Designing a nanobody against a bacterial aldolase

How does a binder cover a greasy surface without stranding the polar groups around it? That is the problem posed by this site on the bifunctional 4-hydroxy-2-oxoglutarate/2-dehydro-3-deoxy-phosphogluconate aldolase from Bacteroidota. A helix carrying the target's Leu33, Ile37, Ala40 and Leu41 lies beside a loop running from Leu22 to His28, with exposed backbone and a charged Arg54 nearby. All structures and outcomes here come from computer prediction, and none has been measured in an experiment.

Target sequence: MLQQKNMDKPNKILDLIMDQGLVPLFYHDDAELCAGITTALYDGGVRILEFTNRGASALANFKKLRQLVDTKLPGMQLGIGTIKTARDAEAFIEAGADFIVCPIVHAGIAEVALKANVLWVPGCLTATEIAQAEAAGAKLVKIFPGSLVGPSYITAVKDIFPDHNINFSLL

Starting nanobody: QVQLQESGGGLVQAGGSLRLSCAASGNTYDLNMLGWYRQAPGKEREFVAAIFVIGIAVYADSVKGRFTISRDNAKNTVYLQMNSLKPEDTAVYYCASGDLEYWGQGTQVTVSS

Here is the predicted structure of the unmutated complex.
Amino acid sequence: MLQQKNMDKPNKILDLIMDQGLVPLFYHDDAELCAGITTALYDGGVRILEFTNRGASALANFKKLRQLVDTKLPGMQLGIGTIKTARDAEAFIEAGADFIVCPIVHAGIAEVALKANVLWVPGCLTATEIAQAEAAGAKLVKIFPGSLVGPSYITAVKDIFPDHNINFSLL
Amino acid sequence: QVQLQESGGGLVQAGGSLRLSCAASGNTYDLNMLGWYRQAPGKEREFVAAIFVIGIAVYADSVKGRFTISRDNAKNTVYLQMNSLKPEDTAVYYCASGDLEYWGQGTQVTVSS
């Protein structure tokens, strides 16, 4: 029972992402504003949120958001985006990230996330990058940059991977 | 690449109203939050309001009750209705993405006493 729930945590978060259909994301240096935005999103029914590693205050503010979520916002999954190095992946996982979103496919990040049983969502554009992400253990890829493609591209890449257990997000 | 273009600024007397627009073009699939910031001469840029694509809005305390942010997702455009304007609302108003990666060039709002 407990062992199955722990093994299923990345799949549970994946299901929530797919069910919500859109992952709100933001960054701000002002910790009170971050808390206010997160609370407003929660009150509006959001349960998956991506904070981003876009400033010097990112880790400190993420820790404050983690505490807010743990104490006042039950069921909210708090992830971190714009992760480009294994060192940053380790830091935000230690701070309690529920999932990690990356603009790239990076094997060192994949290893860190998978060992920690944290959902890893790499950004991919080409079929080769998608194949590399799947081989590295990704369950979900973000098609990035989305401006170069549209929904028909998602259909095309799914046709290339018809028997694979990998999911695709444009957003 | 995303481009944000503000419009609707101008000169208005205290107590008046203005409506700002922020039109987003280019790769707009990633714009799940857009916000307004403002910068008065000699002051730091400050948050005004933001709205997510799902319709949730957040306001700075200084503008609550006077400003309303809204969003037309079909047009990728965000609006800021500014009522009961005060001289201290005088600033360049900037549109920005939620992760602060993309910024507009700004539109001047001047409120005369």
């Amino acid at each position: 029972m407990l062992q199955q729930k722990n093994m299923d945590k990345p799949n549970k978060i994946l299901d929530l992402i797919m069910d919500q259909g859109l992952v709100p994301l933001f960054y701000h240096d002002d910790a009170e504003l971050c808390a206010g935005i997160t609370t407003a999103l929660y009150d509006g029914g959001v349960r998956i949120l991506e904070f981003t590693n876009r400033g010097a205050s990112a880790l400190a503010n993420f820790k404050k958001l983690r505490q807010l979520v743990d104490t006042k916002l039950p069921g909210m999954q708090l992830g971190i985006g714009t992760i480009k190095t294994a060192r940053d992946a380790e830091a935000f996982i230690e701070a309690g990230a529920d999932f990690i979103v990356c603009p790239i496919v990076h094997a060192g990040i994949a290893e860190v996330a998978l060992k920690a049983n944290v959902l890893w969502v790499p950004g991919c554009l080409t079929a080769t990058e998608i194949a590399q992400a799947e081989a590295a253990g990704a369950k979900l890829v973000k098609i990035f940059p989305g401006s170069l493609v549209g929904p028909s591209y998602i259909t095309a890449v799914k046709d290339i991977f018809p028997d694979h257990n990998i999911n695709f997000s444009l957003l | 690449q995303v481009q944000l273009q503000e419009s609707g600024g101008g000169l208005v007397q205290a107590g008046g109203s203005l409506r700002l627009s922020c039109a987003a073009s280019g790769n707009t699939y990633d714009l799940n939050m857009l916000g307004w910031y403002r910068q008065a001469p000699g002051k730091e840029r400050e948050f005004v309001a933001a709205i997510f694509v799902i319709g949730i809005a957040v306001y700075a305390d200084s503008v609550k009750g006077r400003f309303t942010i809204s969003r037309d997702n079909a047009k990728n455009t965000v609006y800021l209705q500014m009522n009961s304007l005060k001289p201290e609302d005088t600033a360049v108003y900037y549109c920005a993405s939620g992760d602060l990666e993309y910024w507009g060039q700004g539109t001047q709002v001047t409120v005369s006493s």

Residues are numbered sequentially along each chain, not by an antibody scheme. Each trial makes replacements in the parent, the best nanobody so far, and is compared with it.

Trial 1. What happens when the binder's Asn27 goes to Ile, Tyr29 to Val and Ile56 to Ala? In CDR1, Asn27 hydrogen bonds to the backbone of target Ser147, and Tyr29 rests on target Leu170. In CDR2, Ile56 covers target Ala40, Leu41 and Gly44. Result: the combination is predicted to be very harmful, and no reliable pose emerges. Losing a polar group and shrinking two side chains may remove too much, but the effects cannot be separated.

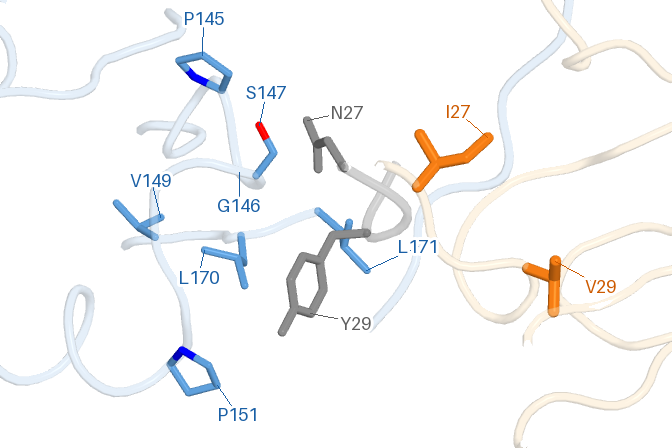
Asn27 to Ile and Tyr29 to Val, overlaid on the parent's pose near target Ser147 and Leu170, with old side chains gray, new ones orange and target residues blue. In every panel, a dashed line is a polar contact in that particular model; the description keeps to bonds found in a majority of the models.

Trial 2. How does Asn32 to Trp fare? This CDR1 asparagine touches target Leu22 and Pro24 and hydrogen bonds to the backbone of Val23 and Leu25. Result: the variant underperforms in silico. Tryptophan reaches target Leu22, Leu25 and Leu171, but both hydrogen bonds disappear. Here the added packing apparently does not repay the loss.

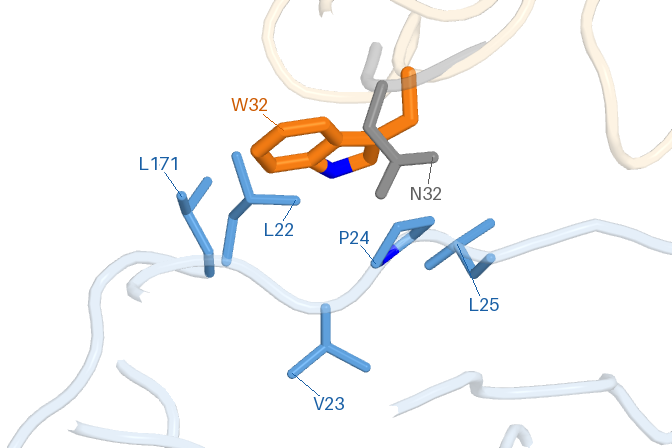
Asn32 to Trp beside target Leu22 through Leu25 and Leu171.

Trial 3. What about Asn32 to Asp, which puts a charge of similar shape against the same target backbone? Result: the replacement is predicted to be harmless, though no improvement, so the parent stays. Aspartate keeps the contact with target Pro24 and a hydrogen bond to Leu25. Retaining part of the original arrangement seems to suffice.

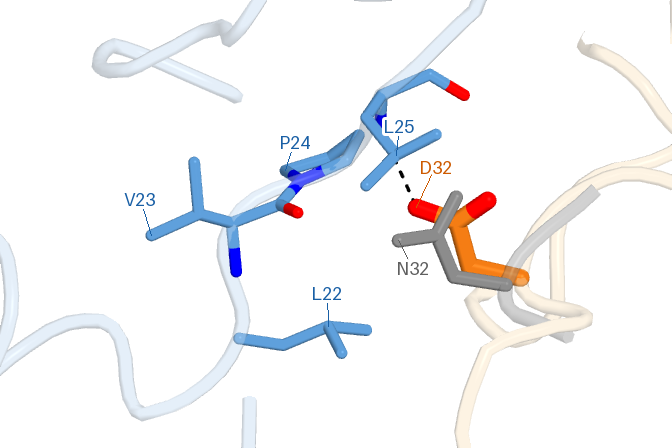
Asn32 to Asp beside target Leu22 through Leu25.

Trial 4. What does Val58 to Phe do? The CDR2 valine touches only Ile37 on the target helix. Result: the replacement is predicted to stabilize the complex, and it joins the parent. The ring spreads across target Leu33, Gly36 and Ile37. Glycine has no side chain, so it probably leaves a flat space on the helix that a ring can cover and valine cannot reach.

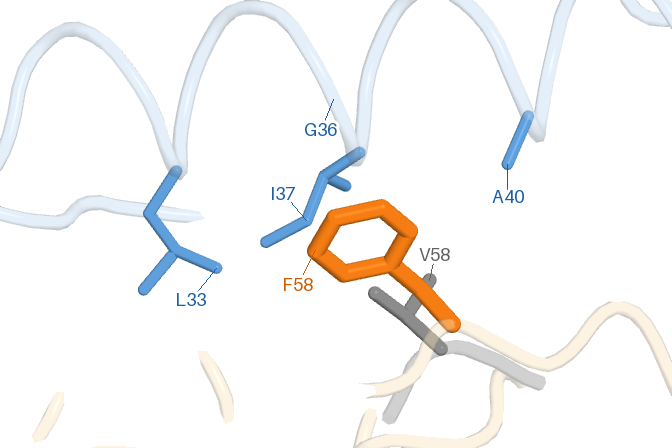
Val58 to Phe beside target Leu33, Gly36, Ile37 and Ala40.

Trial 5. Does Leu31 to Ile matter? This CDR1 leucine makes no lasting contact with the target. Result: the variant is about level by the score and is not kept. Isoleucine also stays clear of the target, while binder Asp30 picks up target Gly146 and binder Asn32 lets go of Pro24. A swap between isomers outside the interface would be expected to change little.

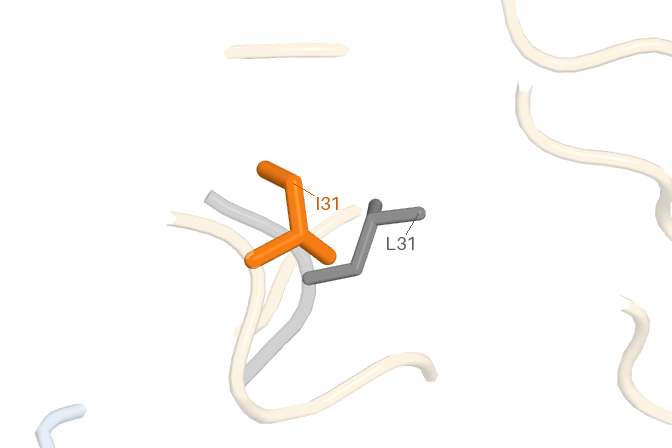
Leu31 to Ile, with no target residue close enough to draw.

Trial 6. What follows from Gly98 to Leu? This CDR3 glycine forms a backbone-to-backbone hydrogen bond with target Tyr27. Result: the replacement is predicted to destabilize the complex. Leucine meets target Phe26 and Ile37, but the hydrogen bond goes, as do binder Glu101's salt bridge and binder Asp99's packing with target Arg54. In this parent, accommodating the side chain may cost more than its contacts return.

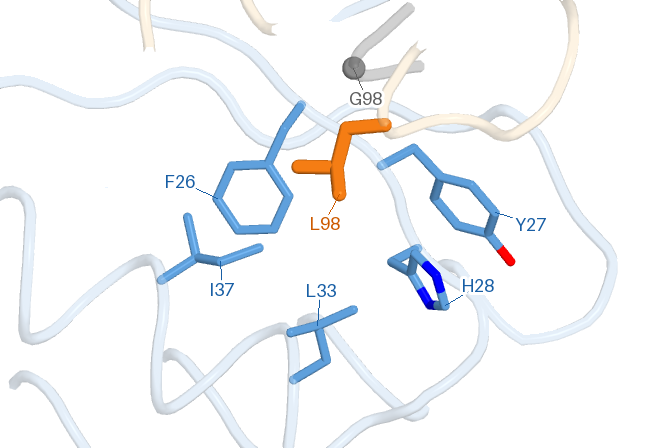
Gly98 to Leu near target Phe26, Tyr27, His28 and Ile37.

Trial 7. And if Gly98 to Leu comes with Asn32 to Phe and Met33 to Pro? Binder Gly98 and Asn32 both hydrogen bond to the target loop's backbone, while Met33 only grazes target Leu25, Phe26 and Ile37. Result: the trio is far superior by the score and becomes the parent. Leu98 now lies against target Phe26, His28 and Ile37, and Pro33 also meets Phe26, while Phe32 just brushes Leu25. Binder Ile54 gains target Leu22, and binder Asp99 gains Tyr27. The losses at target Arg54 recur, so they cannot alone explain trial 6. The CDR1 replacements may let leucine fit into a nonpolar cluster around Phe26, though neither is tested alone.

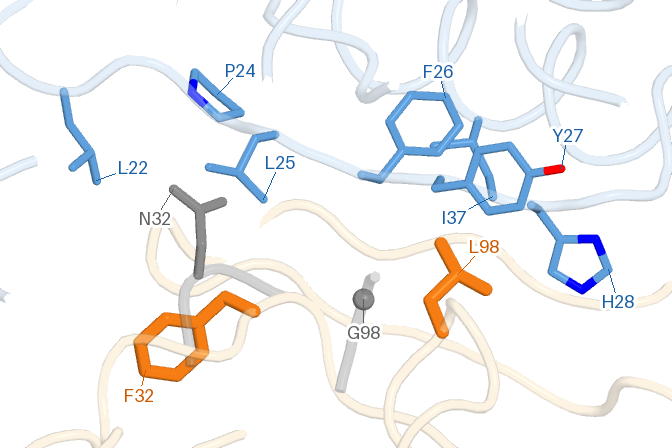
Gly98 to Leu and Asn32 to Phe along the target loop, including Leu25, Phe26 and His28.

Trial 8. What is the effect of Phe52 to Leu? The CDR2 ring sits among target Pro24, Phe26, Ile37 and Leu41. Result: the variant badly underperforms in silico, with no dependable pose. Leucine is also hydrophobic, so the ring's size and flat shape are probably what let it span the target's loop and helix.

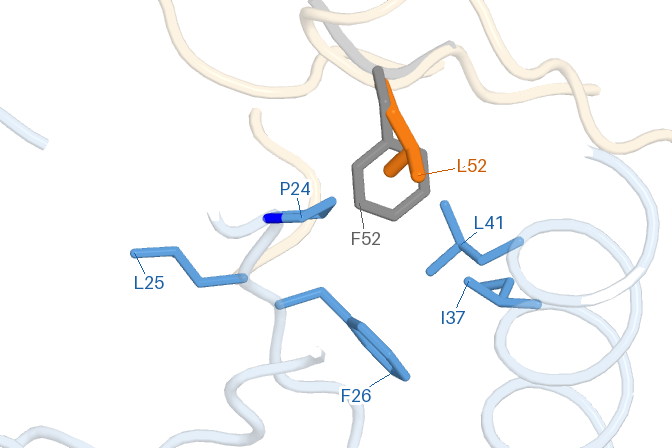
Phe52 to Leu, overlaid on the parent's pose among target Pro24, Phe26, Ile37 and Leu41.

Trial 9. How do Ile56 to Met, Phe58 to Asn and Leu98 to Met work together? Ile56 touches target Leu41 and Gly44, Phe58 covers the helix from Leu33 to Ala40, and Leu98 meets Phe26, His28 and Ile37. Result: the set is predicted to be very harmful, and the binder cannot be placed with confidence. A small polar amide on the greasy helix is a plausible cause, but the flexible methionines could contribute.

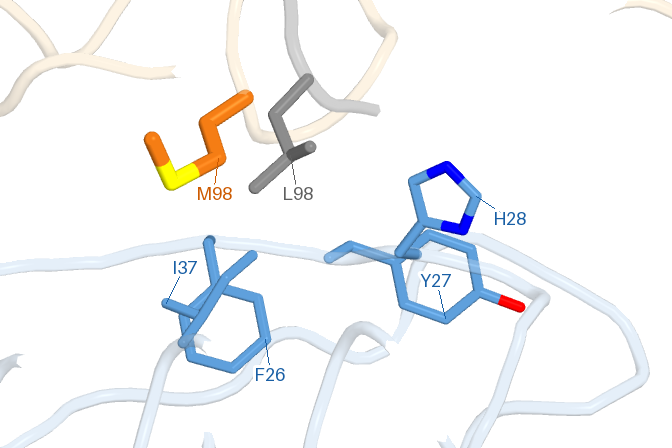
Leu98 to Met near target Phe26, His28 and Ile37.

Trial 10. What comes of Asn27 to Leu, Ile56 to Thr and Asp99 to Met? Asn27 hydrogen bonds to target Ser147, and Ile56 rests on the helix. In CDR3, Asp99 touches target Tyr27 and forms a salt bridge with Arg54. Result: this variant is far inferior by the score and finds no convincing pose. Methionine cannot pair with arginine's charge, and threonine brings a hydroxyl to a nonpolar patch. Any of the replacements could be responsible.

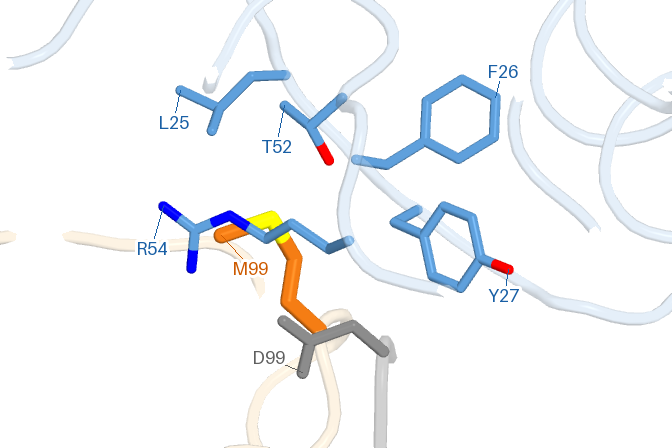
Asp99 to Met near target Tyr27 and Arg54.

Trial 11. What about Phe52 to Thr, Ile54 to Trp and Asp99 to Leu? These binder residues respectively span the target's loop and helix, touch Leu22, and pair with Arg54. Result: a large destabilization is predicted, and the pose is unresolved. Losing the ring at 52 could be enough, judging by trial 8, so little can be said about the other replacements.

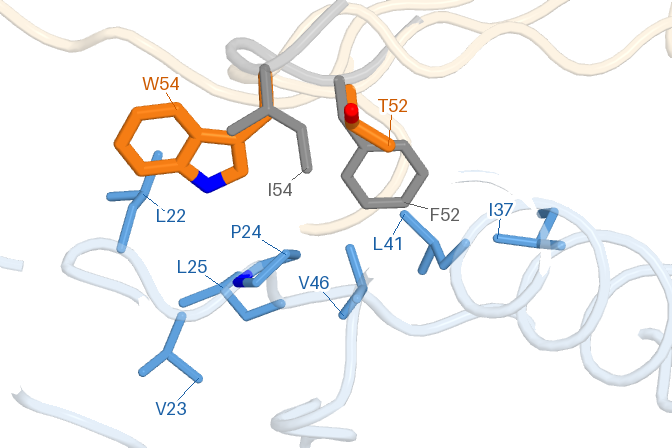
Ile54 to Trp and Phe52 to Thr, overlaid on the parent's pose near target Leu22, Pro24 and Leu41.

Trial 12. How do Pro33 to Met, Phe58 to Tyr and Asp99 to Gly fare? Pro33 touches target Phe26, Phe58 covers the helix, and Asp99 holds Arg54. Result: the combination is predicted to be very harmful. Tyr58 keeps the same helix partners, but the pose shifts. Met33 lands on target Pro24 and Leu41, and Gly99 offers Arg54 only a backbone hydrogen bond. Binder Phe52 loses target Phe26, Ile54 loses Leu22 and Leu98 loses Ile37. New CDR1 contacts around target Ser147 and Pro151 apparently cannot make up for the disturbed core.

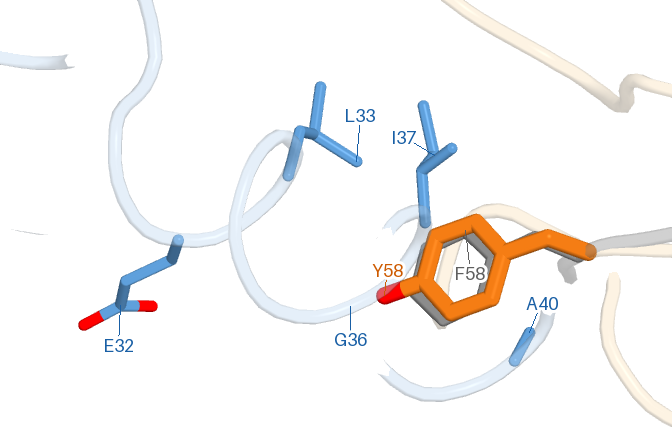
Phe58 to Tyr beside target Leu33, Gly36, Ile37 and Ala40.

Trial 13. What does Leu98 to Gly do in this parent? The leucine contacts target Phe26, His28 and Ile37. Result: the reversal underperforms in silico by a wide margin. The backbone hydrogen bond to target Tyr27 returns, but the side-chain packing vanishes, and binder Asp99 slips off Tyr27. Read with trial 6, this suggests that leucine's value depends on the residues at binder positions 32 and 33.

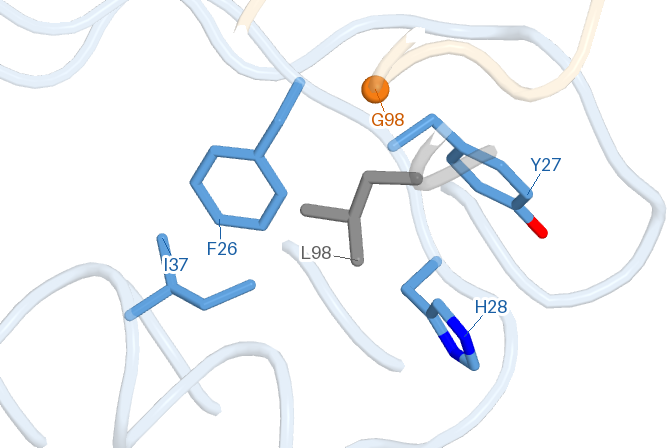
Leu98 to Gly near target Phe26, Tyr27, His28 and Ile37.

Trial 14. What happens with Leu31 to Ser, Phe52 to Tyr and Asp99 to Pro? Leu31 has no regular target partner, Phe52 sits among nonpolar target residues, and Asp99 supplies the salt bridge. Result: the variant is far inferior by the score, with no trustworthy pose. A buried hydroxyl, a lost charge or a constrained CDR3 backbone could each explain it.

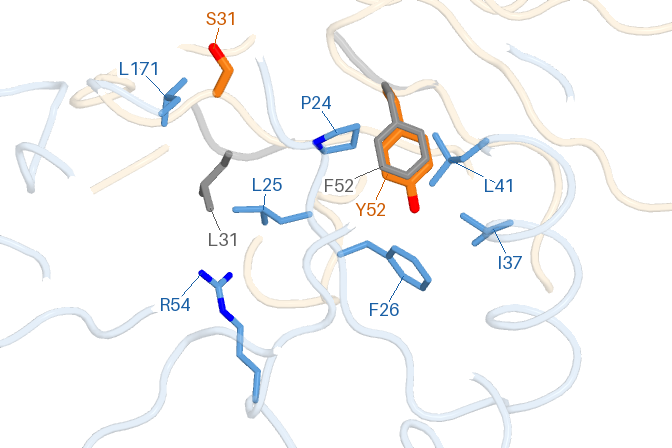
Phe52 to Tyr and Leu31 to Ser, overlaid on the parent's pose with target Pro24, Phe26, Ile37 and Leu41.

Trial 15. How about Thr28 to Ser, Leu98 to Phe and Asp99 to Ser? Thr28, in CDR1, has no stable target contact, while Leu98 and Asp99 engage the target loop and Arg54. Result: these replacements are predicted to destabilize the complex severely, leaving its arrangement uncertain. Phenylalanine may crowd target Phe26, and serine gives up the charge, but neither effect is isolated.

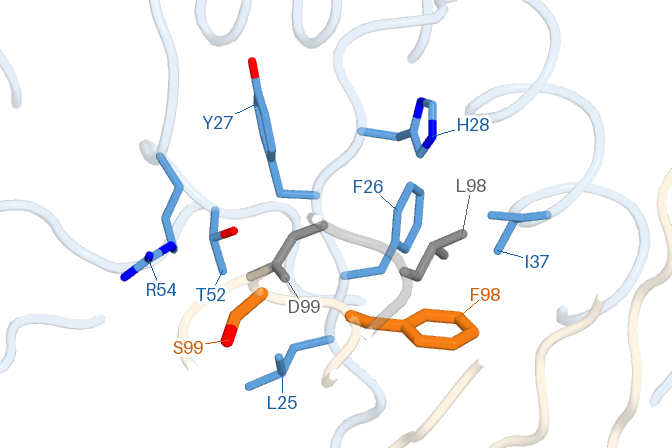
Leu98 to Phe and Asp99 to Ser near target Phe26, Tyr27 and Arg54.

Trial 16. What do Leu31 to Ile, Ile56 to Val and Leu100 to Glu do together? Ile56 touches target Leu41 and Gly44, and neither leucine has a steady target partner. Result: the set is predicted to be helpful and is carried forward. Val56 settles on target Ala40 and Leu41. In CDR3, Glu100 hydrogen bonds to target His28, which binder Leu98 no longer touches. Ile31 still makes no lasting contact. The new hydrogen bond or valine's fit may account for the gain, but the trial cannot tell them apart.

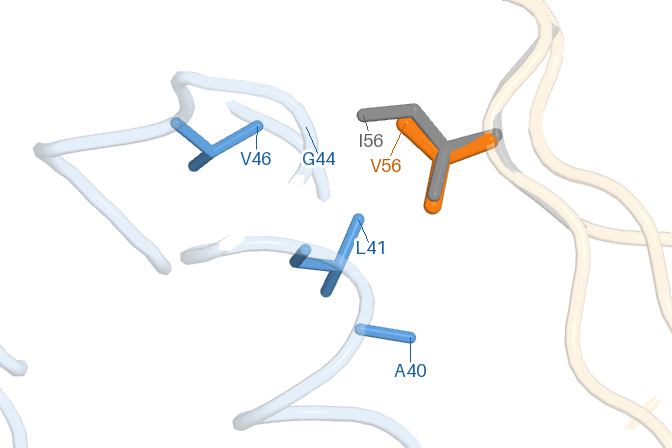
Ile56 to Val beside target Ala40, Leu41, Gly44 and Val46.

Trial 17. What is the effect of Val56 to Lys, where valine rests on target Ala40 and Leu41? Result: the replacement is predicted to be very harmful. Lysine keeps Leu41 and hydrogen bonds to the backbone of target Gly44, but loses Ala40. One hydrogen bond probably cannot pay for putting a long, charged side chain on a nonpolar patch.

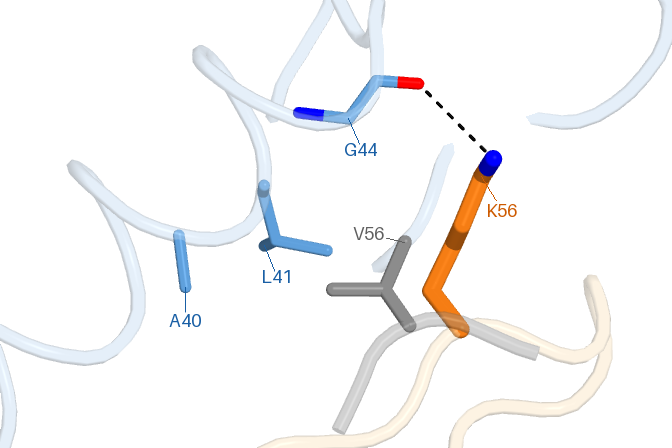
Val56 to Lys beside target Ala40, Leu41 and Gly44.

The best design is the one from trial 16, which far outperforms the start in silico and has a confidently predicted interface. It carries Leu31 to Ile, Asn32 to Phe, Met33 to Pro, Ile56 to Val, Val58 to Phe, Gly98 to Leu and Leu100 to Glu.

Final nanobody: QVQLQESGGGLVQAGGSLRLSCAASGNTYDIFPLGWYRQAPGKEREFVAAIFVIGVAFYADSVKGRFTISRDNAKNTVYLQMNSLKPEDTAVYYCASLDEEYWGQGTQVTVSS

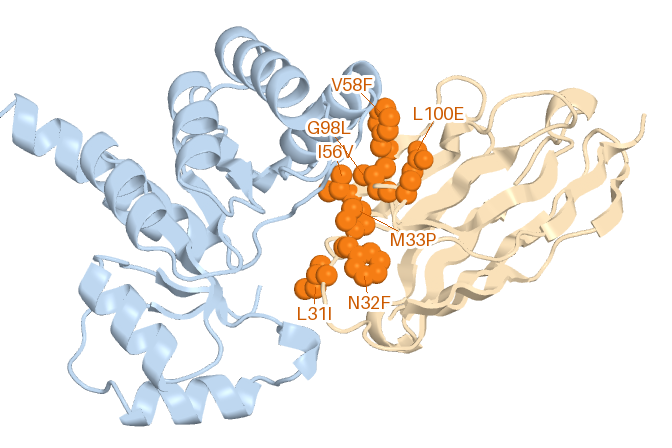
The whole final complex, with the target pale blue, the binder pale orange and side chains that differ from the start as orange spheres.

So what does this target want? The predictions favor a closely fitted hydrophobic core around its Phe26, Ile37 and Leu41. On the binder, that means phenylalanine at 52 to span loop and helix, another at 58 to lie over target Gly36, and a compact, branched nonpolar residue at 56. Leucine at 98 is favored when Phe32 and Pro33 accompany it. Binder Phe47 and Ile54 extend the packing to target Leu33 and Leu22.

At the rim, the favored design pairs binder Asp99 with target Arg54, and binder Glu100 and Tyr37 with target His28. Every variant lacking Asp99 fares much worse, though each carries other replacements too. The predictions argue against shrinking the ring at 52, putting lysine at 56, or changing 98 without regard to 32 and 33.